A phenylalanine on a loop of the target, with a methionine nearby in the chain, offers a distinctive greasy landmark amid polar and charged neighbours. The target is the Ig-like V-type domain of human cell adhesion molecule 2, and the binder is a helical miniprotein of 90 residues. All structures here are computer models, and every effect on binding is predicted from them, not measured.

Target sequence: PLTQNVTVVEGGTAILTCRVDQNDNTSLQWSNPAQQTLYFDDKKALRDNRIELVRASWHELSISVSDVSLSDEGQYTCSLFTMPVKTSKAYLT

Starting binder: SNSLPRAAQIGIVMGLRGELRFLIKNDLATDKAILRVLKQILRFLQQNGKVEEDIKQFIRLMLMPLKNFSDPDDKEIISTVKKIRKKLAQ

Predicted complex (target, then binder):
């Protein structure tokens, strides 16, 4: 999976985008620095109103985090449920 | 005990991933369904004393969404996850 680090001002909105070339009938996941699942494919896992789905397709999982604070800073992980697991990290600053 | 060959272990774990995906995507991830998947993971780890680290890491990834779709106060789910994590640390 392909991700990019994101820089956002406090109070702003960060968009975390994960792209894959091939999704061989498997799932994508975004998780936060505390290792909680935010989205599993198009299904919201963590009940945080600031986190919304931007796009979910076979090639992409994009989510948004609004009203960002210093507590949201850290390493977010996009995971592809393959054997072995494939991950890509995006640092939100 | 005798561990299954790596290829068979992968087949079982990928099947469990398939069940996890089915439950979540179809809004069928009830606490009972999640517990069934967790018990299958635990049984797999109990029956296979030799599991390579990449397979263990895949199981760790599977646990992440299962925890978020279940009642965090369900005692049987909590107990089963603890047993799974203990096996993964061995």
């Amino acid at each position: 999976p392909l991700t990019q680090n994101v820089t956002v001002v406090e109070g702003g909105t960060a968009i975390l985008t994960c792209r894959v070339d091939q999704n061989d009938n498997t799932s994508l996941q975004w998780s936060n620095p505390a290792q909680q699942t935010l989205y599993f494919d198009d299904k919201k896992a963590l009940r945080d109103n600031r986190i919304e789905l931007v796009r979910a397709s076979w090639h992409e999982l994009s989510i948004s985090v609004s009203d960002v604070s210093l507590s949201d800073e850290g390493q977010y992980t996009c995971s592809l449920f393959t054997m072995p697991v494939k991950t890509s990290k995006a640092y939100l600053t | 005990s005798n561990s299954l060959p790596r290829a068979a272990q992968i087949g079982i774990v990928m099947g469990l991933r398939g069940e996890l995906r089915f439950l979540i995507k179809n809004d069928l991830a009830t606490d009972k369904a999640i517990l069934r998947v967790l018990k299958q993971i635990l049984r797999f780890l109990q029956q296979n004393g030799k599991v390579e680290e990449d397979i263990k890491q895949f199981i760790r990834l599977m646990l992440m969404p299962l925890k978020n779709f279940s009642d965090p106060d369900d005692k049987e789910i909590i107990s089963t996850v603890k047993k799974i994590r203990k096996k993964l640390a061995q």

The landmark residues are the target's Phe81 and Met83, and the binder faces the site with helices 1 and 3. Each step makes one or more replacements in the parent, meaning the best design so far, and is compared with it.

## Step 1: Pro65

Q: Could P65R boost the binder's affinity for the target?

A: No, it is predicted to reduce binding sharply. The binder's Pro65, in helix 3, nestles against the target's Phe40 and Phe81. With arginine, the model finds no binding arrangement it can trust, so the new contacts are unknown. A long, charged side chain plausibly fits poorly where a compact ring meets aromatic faces. The starting design remains the parent.

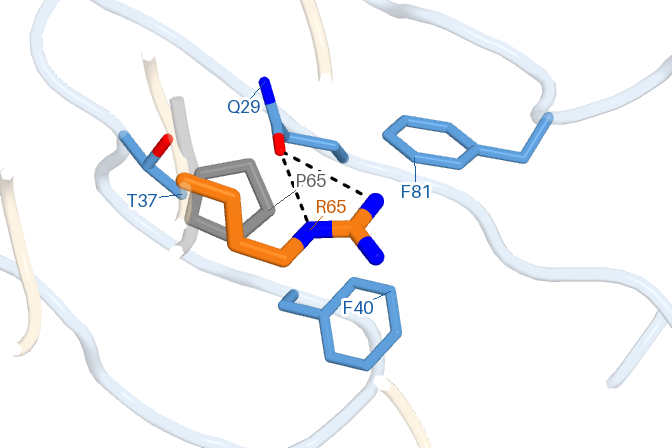
P65R near the target's Gln29, Thr37, Phe40 and Phe81, with the old side chain gray, the new one orange and target residues blue. In every panel, a dashed line is a polar contact in that particular model; some don't hold up in repeat predictions, and the text doesn't count them.

## Step 2: Ile10

Q: Good or bad for binding: I10H?

A: Good, by prediction, and it is carried forward. In helix 1, histidine rests on the target's Met83 just as isoleucine does. Elsewhere, the binder's Val13 now reaches Met83 and its Phe69 reaches the target's Phe40. A flat ring can pair well with methionine's sulfur, and the added contacts suggest that the binder settles more snugly.

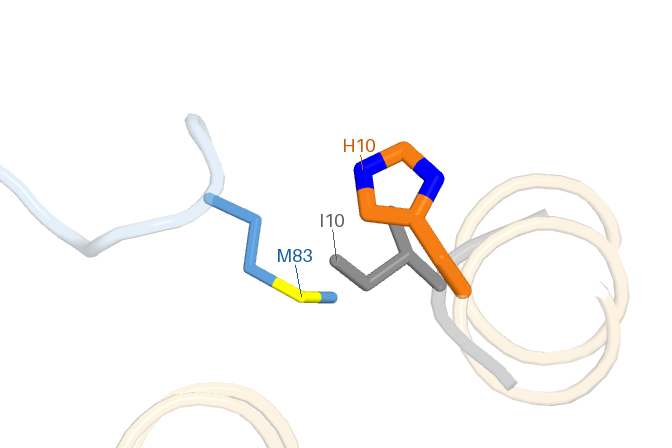
I10H beside the target's Met83.

## Step 3: Met64

Q: Is the M64W variant an improvement over the parent?

A: No, it is a large predicted setback and is discarded. The binder's Met64, in helix 3, lies against the target's Gln35. Tryptophan keeps that contact and adds Ser31, but the binder's Lys25 loses a salt bridge to the target's Asp42. The rigid double ring may be too bulky for this polar patch, nudging the binder out of position.

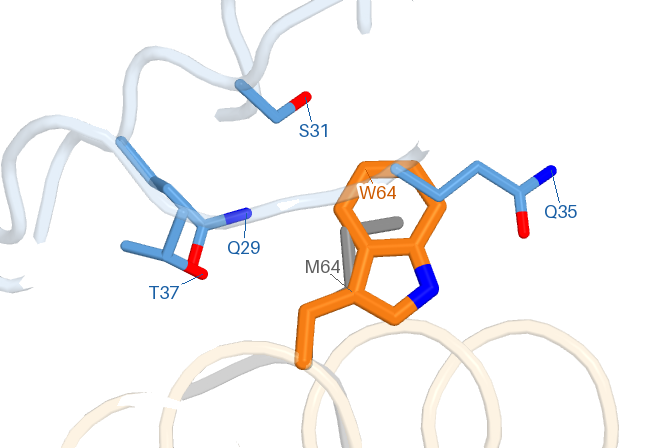
M64W with the target's Gln29, Ser31, Gln35 and Thr37.

## Step 4: Phe69

Q: What verdict would you give F69Y?

A: Unfavourable; computed binding goes down, so phenylalanine stays. The binder's Phe69, in helix 3, touches the target's Phe40, Lys43, Lys44 and Ala45. Tyrosine hydrogen-bonds to the Lys43 backbone but keeps its packing only with Ala45, while the binder's Asn68 trades Gln36 for Ala45. Satisfying the hydroxyl seems to cost more in packing than the bond repays.

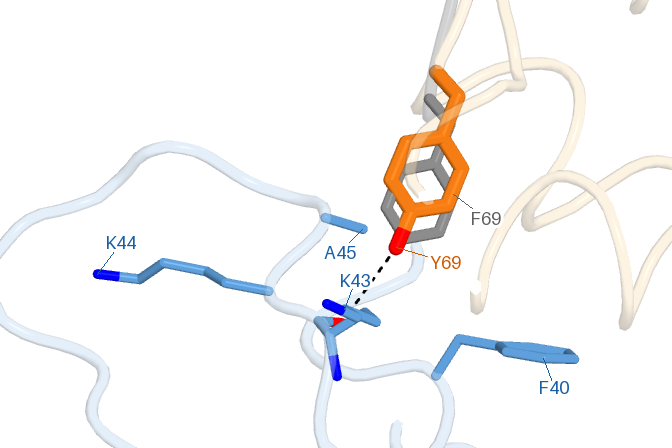
F69Y with the target's Phe40, Lys43, Lys44 and Ala45.

## Step 5: Ile24, Asp27 and Leu61

Q: Could you check whether I24F/D27E/L61G gives the target a stronger partner?

A: No, the model expects a far weaker one, and none of the replacements is kept. Phe24, in helix 1, holds the target's Phe40 but loses Lys43, while Glu27, in a loop, preserves the salt bridge to Lys43. In helix 3, leucine covers the target's Ser79, Phe81 and Val85, whereas Gly61 only grazes Phe81.

The binder's Leu20 gains Phe40, but its Arg17 loses a hydrogen bond to Thr26 and packing on Phe81, and its Lys25 loses Asp42. Glycine is a natural suspect, since it removes packing and destabilizes helices, but no replacement here is tested alone.

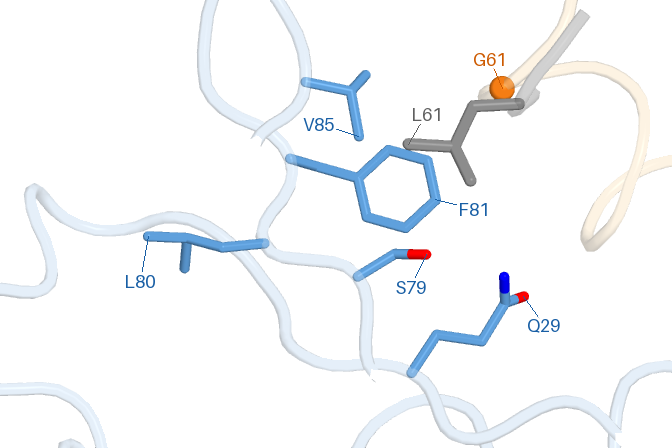
L61G with the target's Gln29, Ser79, Leu80, Phe81 and Val85.

## Step 6: Asn68

Q: Where does the N68Q variant stand relative to the parent?

A: Ahead in predicted binding, so it becomes the parent. The binder's Asn68, in helix 3, touches the target's Gln36 and Thr37. Glutamine keeps both and extends to Ala45 and Leu46. Its extra methylene probably supplies the reach to span these loop segments while retaining a polar tip, and glutamine also suits helices better than asparagine does.

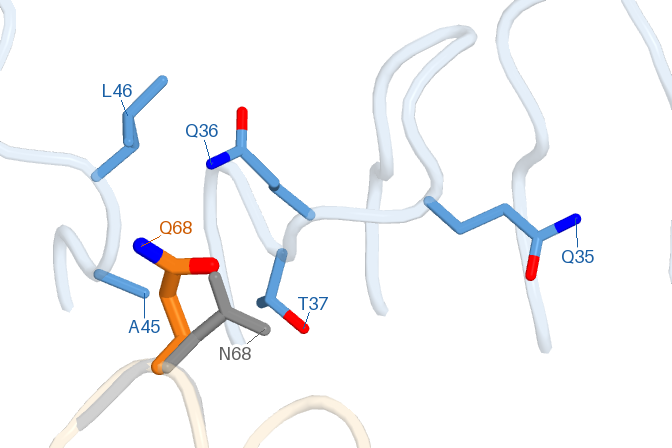
N68Q with the target's Gln35, Gln36, Thr37, Ala45 and Leu46.

## Step 7: Arg21

Q: Could R21T strengthen binding?

A: No, predicted binding stays about level, and the parent keeps arginine. From helix 1, Arg21 hydrogen-bonds to the target's Ser27 and the Asn25 backbone, and leans on Thr26. Threonine merely brushes Ser27 and Phe40. Losing those bonds costs surprisingly little, perhaps because water competes well for such polar partners.

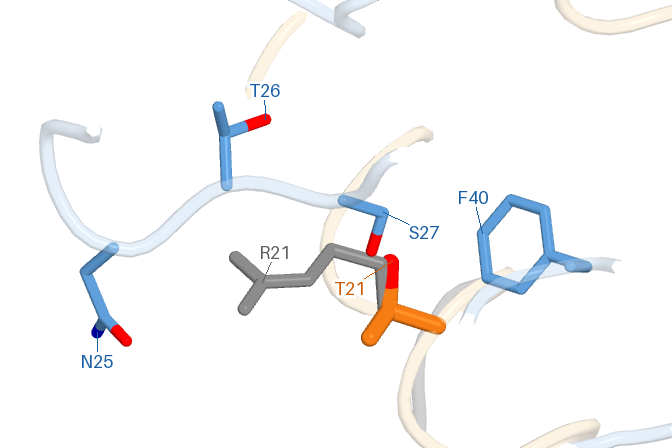
R21T with the target's Asn25, Thr26, Ser27 and Phe40.

## Step 8: Phe58

Q: Is F58Y good or bad for binding?

A: Bad, according to the model, and it is dropped. The binder's Phe58, in helix 3, sits against the target's Phe81, Thr82, Met83 and Val85. Tyrosine retains them all and hydrogen-bonds to the Phe81 backbone, but the binder's Arg17 stops packing against Phe81. The hydroxyl may crowd that neighbour or be costly to bury in so nonpolar a spot.

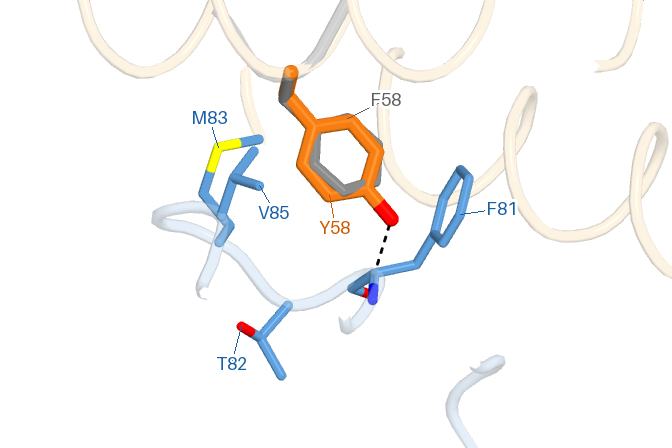
F58Y with the target's Phe81, Thr82, Met83 and Val85.

## Step 9: Val13

Q: Does the V13W variant improve on the parent?

A: No, it is a predicted step backward, so valine stays. Both side chains touch the target's Met83 from helix 1, and the larger one finds no new partner. The binder's Arg17 picks up Thr26, but its Lys25 loses the salt bridge to Asp41 and its Gln68 loses Gln36. These distant losses suggest that the added bulk shifts the whole binder.

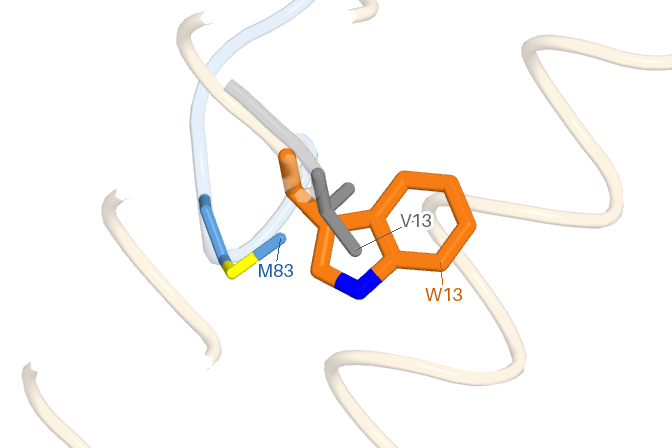
V13W beside the target's Met83.

## Step 10: Met14

Q: What is your verdict on M14Q?

A: Unfavourable; modelled binding falls, and methionine is retained. The binder's Met14, in helix 1, lies on the target's Met83. Glutamine gives this up to hydrogen-bond with the Phe81 backbone, and the binder's Val13 also leaves Met83.

The binder's Arg17 swings from the Phe81 backbone toward Asn25, Thr26 and Ser27, while its Arg21 loses the Asn25 backbone bond. Reshuffled polar contacts apparently cannot make up for uncovering Met83.

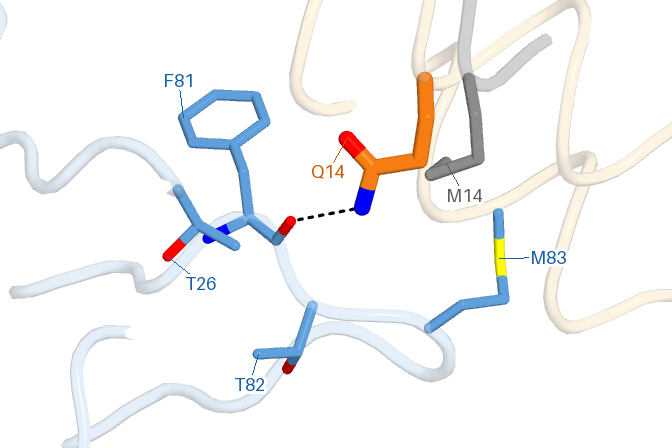
M14Q with the target's Thr26, Phe81, Thr82 and Met83.

## Step 11: Arg21, Phe58 and Gln68

Q: Does R21T/F58H/Q68W give the target a stronger partner?

A: No, a much weaker one by prediction, and the parent stands. Thr21 hydrogen-bonds to the target's Ser27 and touches Phe40. His58 still meets Phe81, Met83 and Val85 and bonds to the Thr82 backbone. Trp68 touches the same residues as glutamine.

Around the target's Phe81, the binder's Arg17 loses its backbone bond and Pro65 shifts away to Thr37, while Leu61 loses Ser79. Since R21T alone is about neutral, suspicion falls on the more polar ring at 58, the bulk at 68, or the combination.

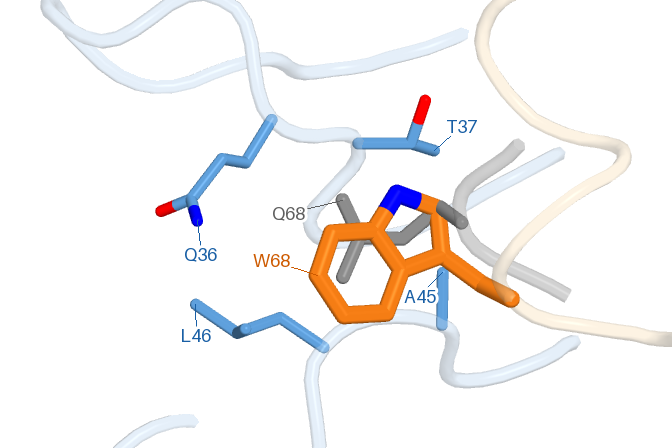
Q68W with the target's Gln36, Thr37, Ala45 and Leu46.

## Step 12: Lys25, Phe58 and Gln68

Q: Where would you place K25R/F58Y/Q68M relative to the parent?

A: Behind it in computed binding, so it is set aside. Arg25, in helix 1, keeps lysine's salt bridge to the target's Asp41, and Met68 matches glutamine's contacts. Tyr58 again adds a bond to the Phe81 backbone. F58Y is unfavourable alone and could account for the decline, which leaves the effects of its companions unresolved.

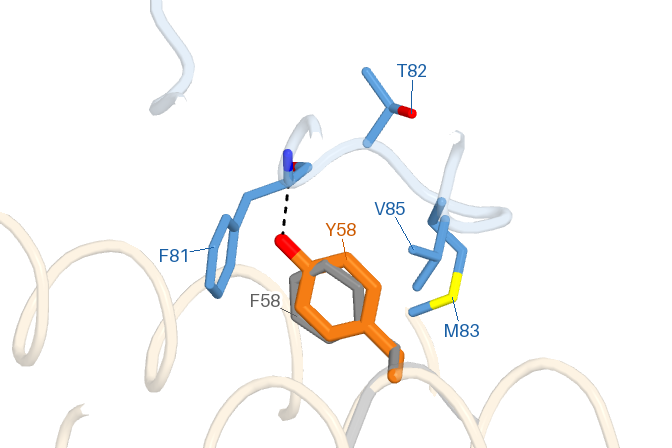
F58Y with the target's Phe81, Thr82, Met83 and Val85.

## Step 13: Leu61

Q: Could L61V raise affinity for the target?

A: No, binding is expected to stay roughly level, and leucine remains. The shorter valine loses the target's Ser79 but still touches Phe81 and Val85, while the binder's Phe58 slips off Val85. Keeping a nonpolar side chain against that hydrophobic pair seems to matter more than leucine's full reach.

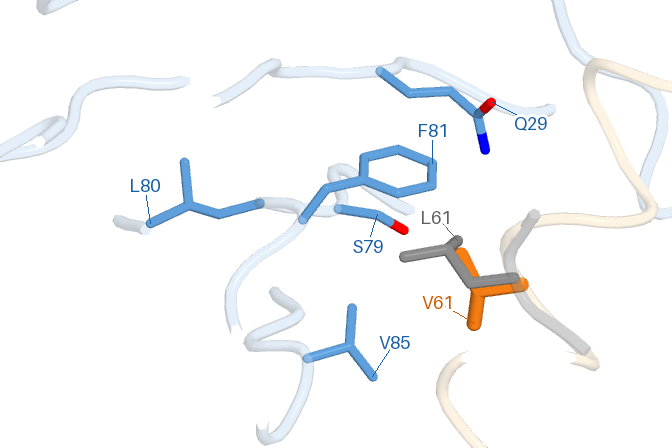
L61V with the target's Gln29, Ser79, Leu80, Phe81 and Val85.

## Step 14: Ser70

Q: Good or bad for binding: S70A?

A: Neither, as far as the model can tell, and it is not adopted. This binder loop position makes no lasting contact with the target as serine or alanine, so the hydroxyl has little to contribute. The binder's Gln68 loses the target's Gln36 without evident cost.

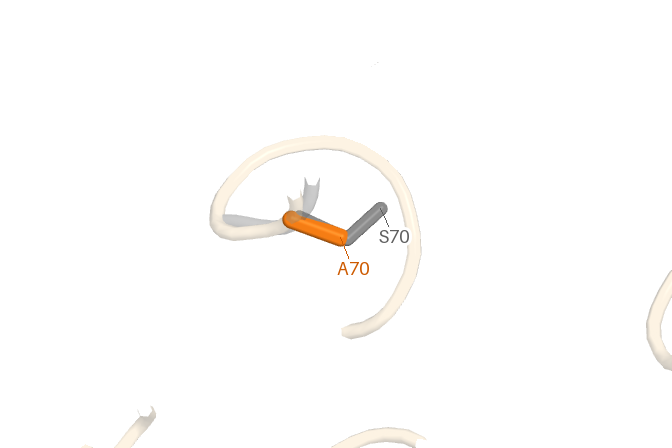
S70A, with no target residue near enough to be drawn.

## Step 15: Arg17, Lys25 and Val81

Q: Is the R17Y/K25R/V81I variant an improvement over the parent?

A: Yes, a predicted improvement, and all three replacements are carried forward. In helix 1, Arg17 lies on the target's Phe81 and bonds to its backbone. Tyrosine keeps the packing but bonds instead to Thr26 and the Ser27 backbone, while the binder's Arg21 lets go of Asn25.

Arg25 preserves the salt bridge to the target's Asp41, and the binder's position 81, in helix 4, makes no steady target contact before or after. Tyrosine is an appealing explanation, with its ring on an aromatic neighbour and its hydroxyl among polar ones, but no variant isolates it.

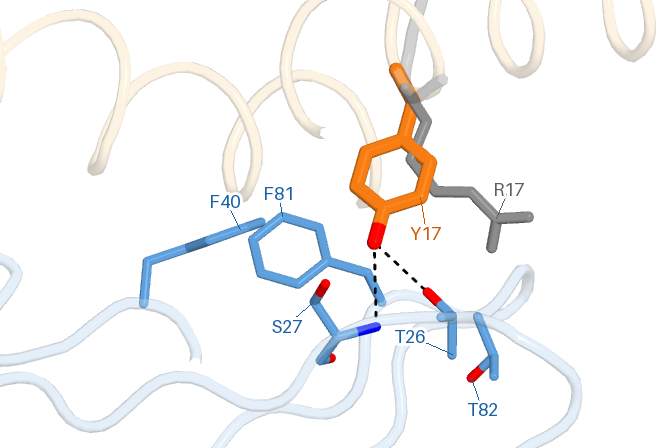
R17Y with the target's Thr26, Ser27, Phe40, Phe81 and Thr82.

## Step 16: Gln57

Q: What verdict would you give Q57E?

A: Neutral; predicted binding is about flat, and glutamine stays. Either side chain only skims the target's Val85 from helix 3, so the new charge finds no partner. The binder's Gln68 again loses the target's Gln36 with little effect.

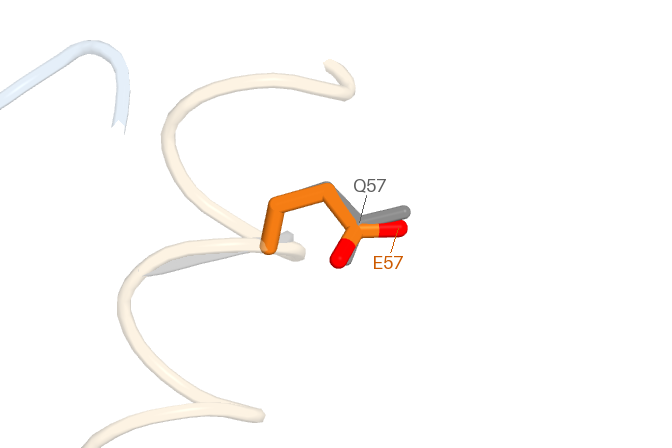
Q57E, with no target residue close enough to be shown.

## What the target wants

The best design carries I10H/R17Y/K25R/N68Q/V81I. It is predicted to bind far better than the starting design, and its interface is modelled with confidence.

Final binder: SNSLPRAAQHGIVMGLYGELRFLIRNDLATDKAILRVLKQILRFLQQNGKVEEDIKQFIRLMLMPLKQFSDPDDKEIISTIKKIRKKLAQ

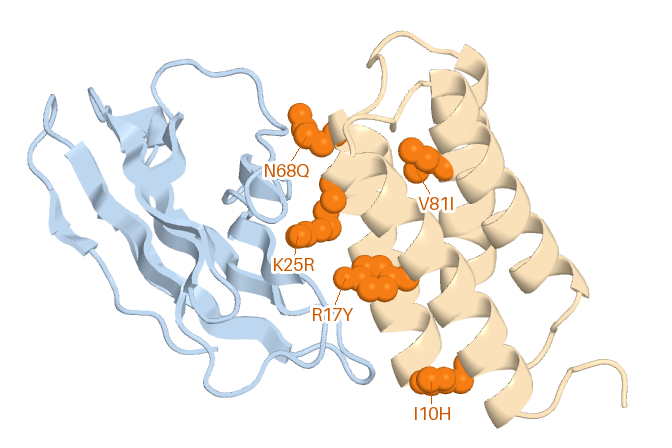
The whole final complex, with the target pale blue, the binder pale orange and side chains that differ from the start as orange spheres.

The predictions favor close, mostly nonpolar packing around the target's Phe81, Met83 and Val85. The binder's His10, Val13, Met14 and Ile55 gather around Met83, Phe58 spans that loop, and position 61 accepts leucine or valine. Compact Pro65 meets both Phe40 and Phe81, with Ile24 and Phe69 also covering Phe40.

Around this core, the favored design has glutamine at binder position 68 reaching the target's Ala45 and Leu46, a positive charge at 25 facing Asp41, and a negative one at 27 facing Lys43. Tyrosine at 17 bridges aromatic and polar surfaces, though its support comes from a combined step. Positions 21, 57 and 70 tolerate the replacements tried.

The predictions argue against arginine at binder position 65, tryptophan at 13 or 64, glutamine at 14, and tyrosine at 58 or 69. At those last three positions, a new hydrogen bond to the target's backbone comes with lost packing and weaker predicted binding, so preserving the nonpolar fit comes first.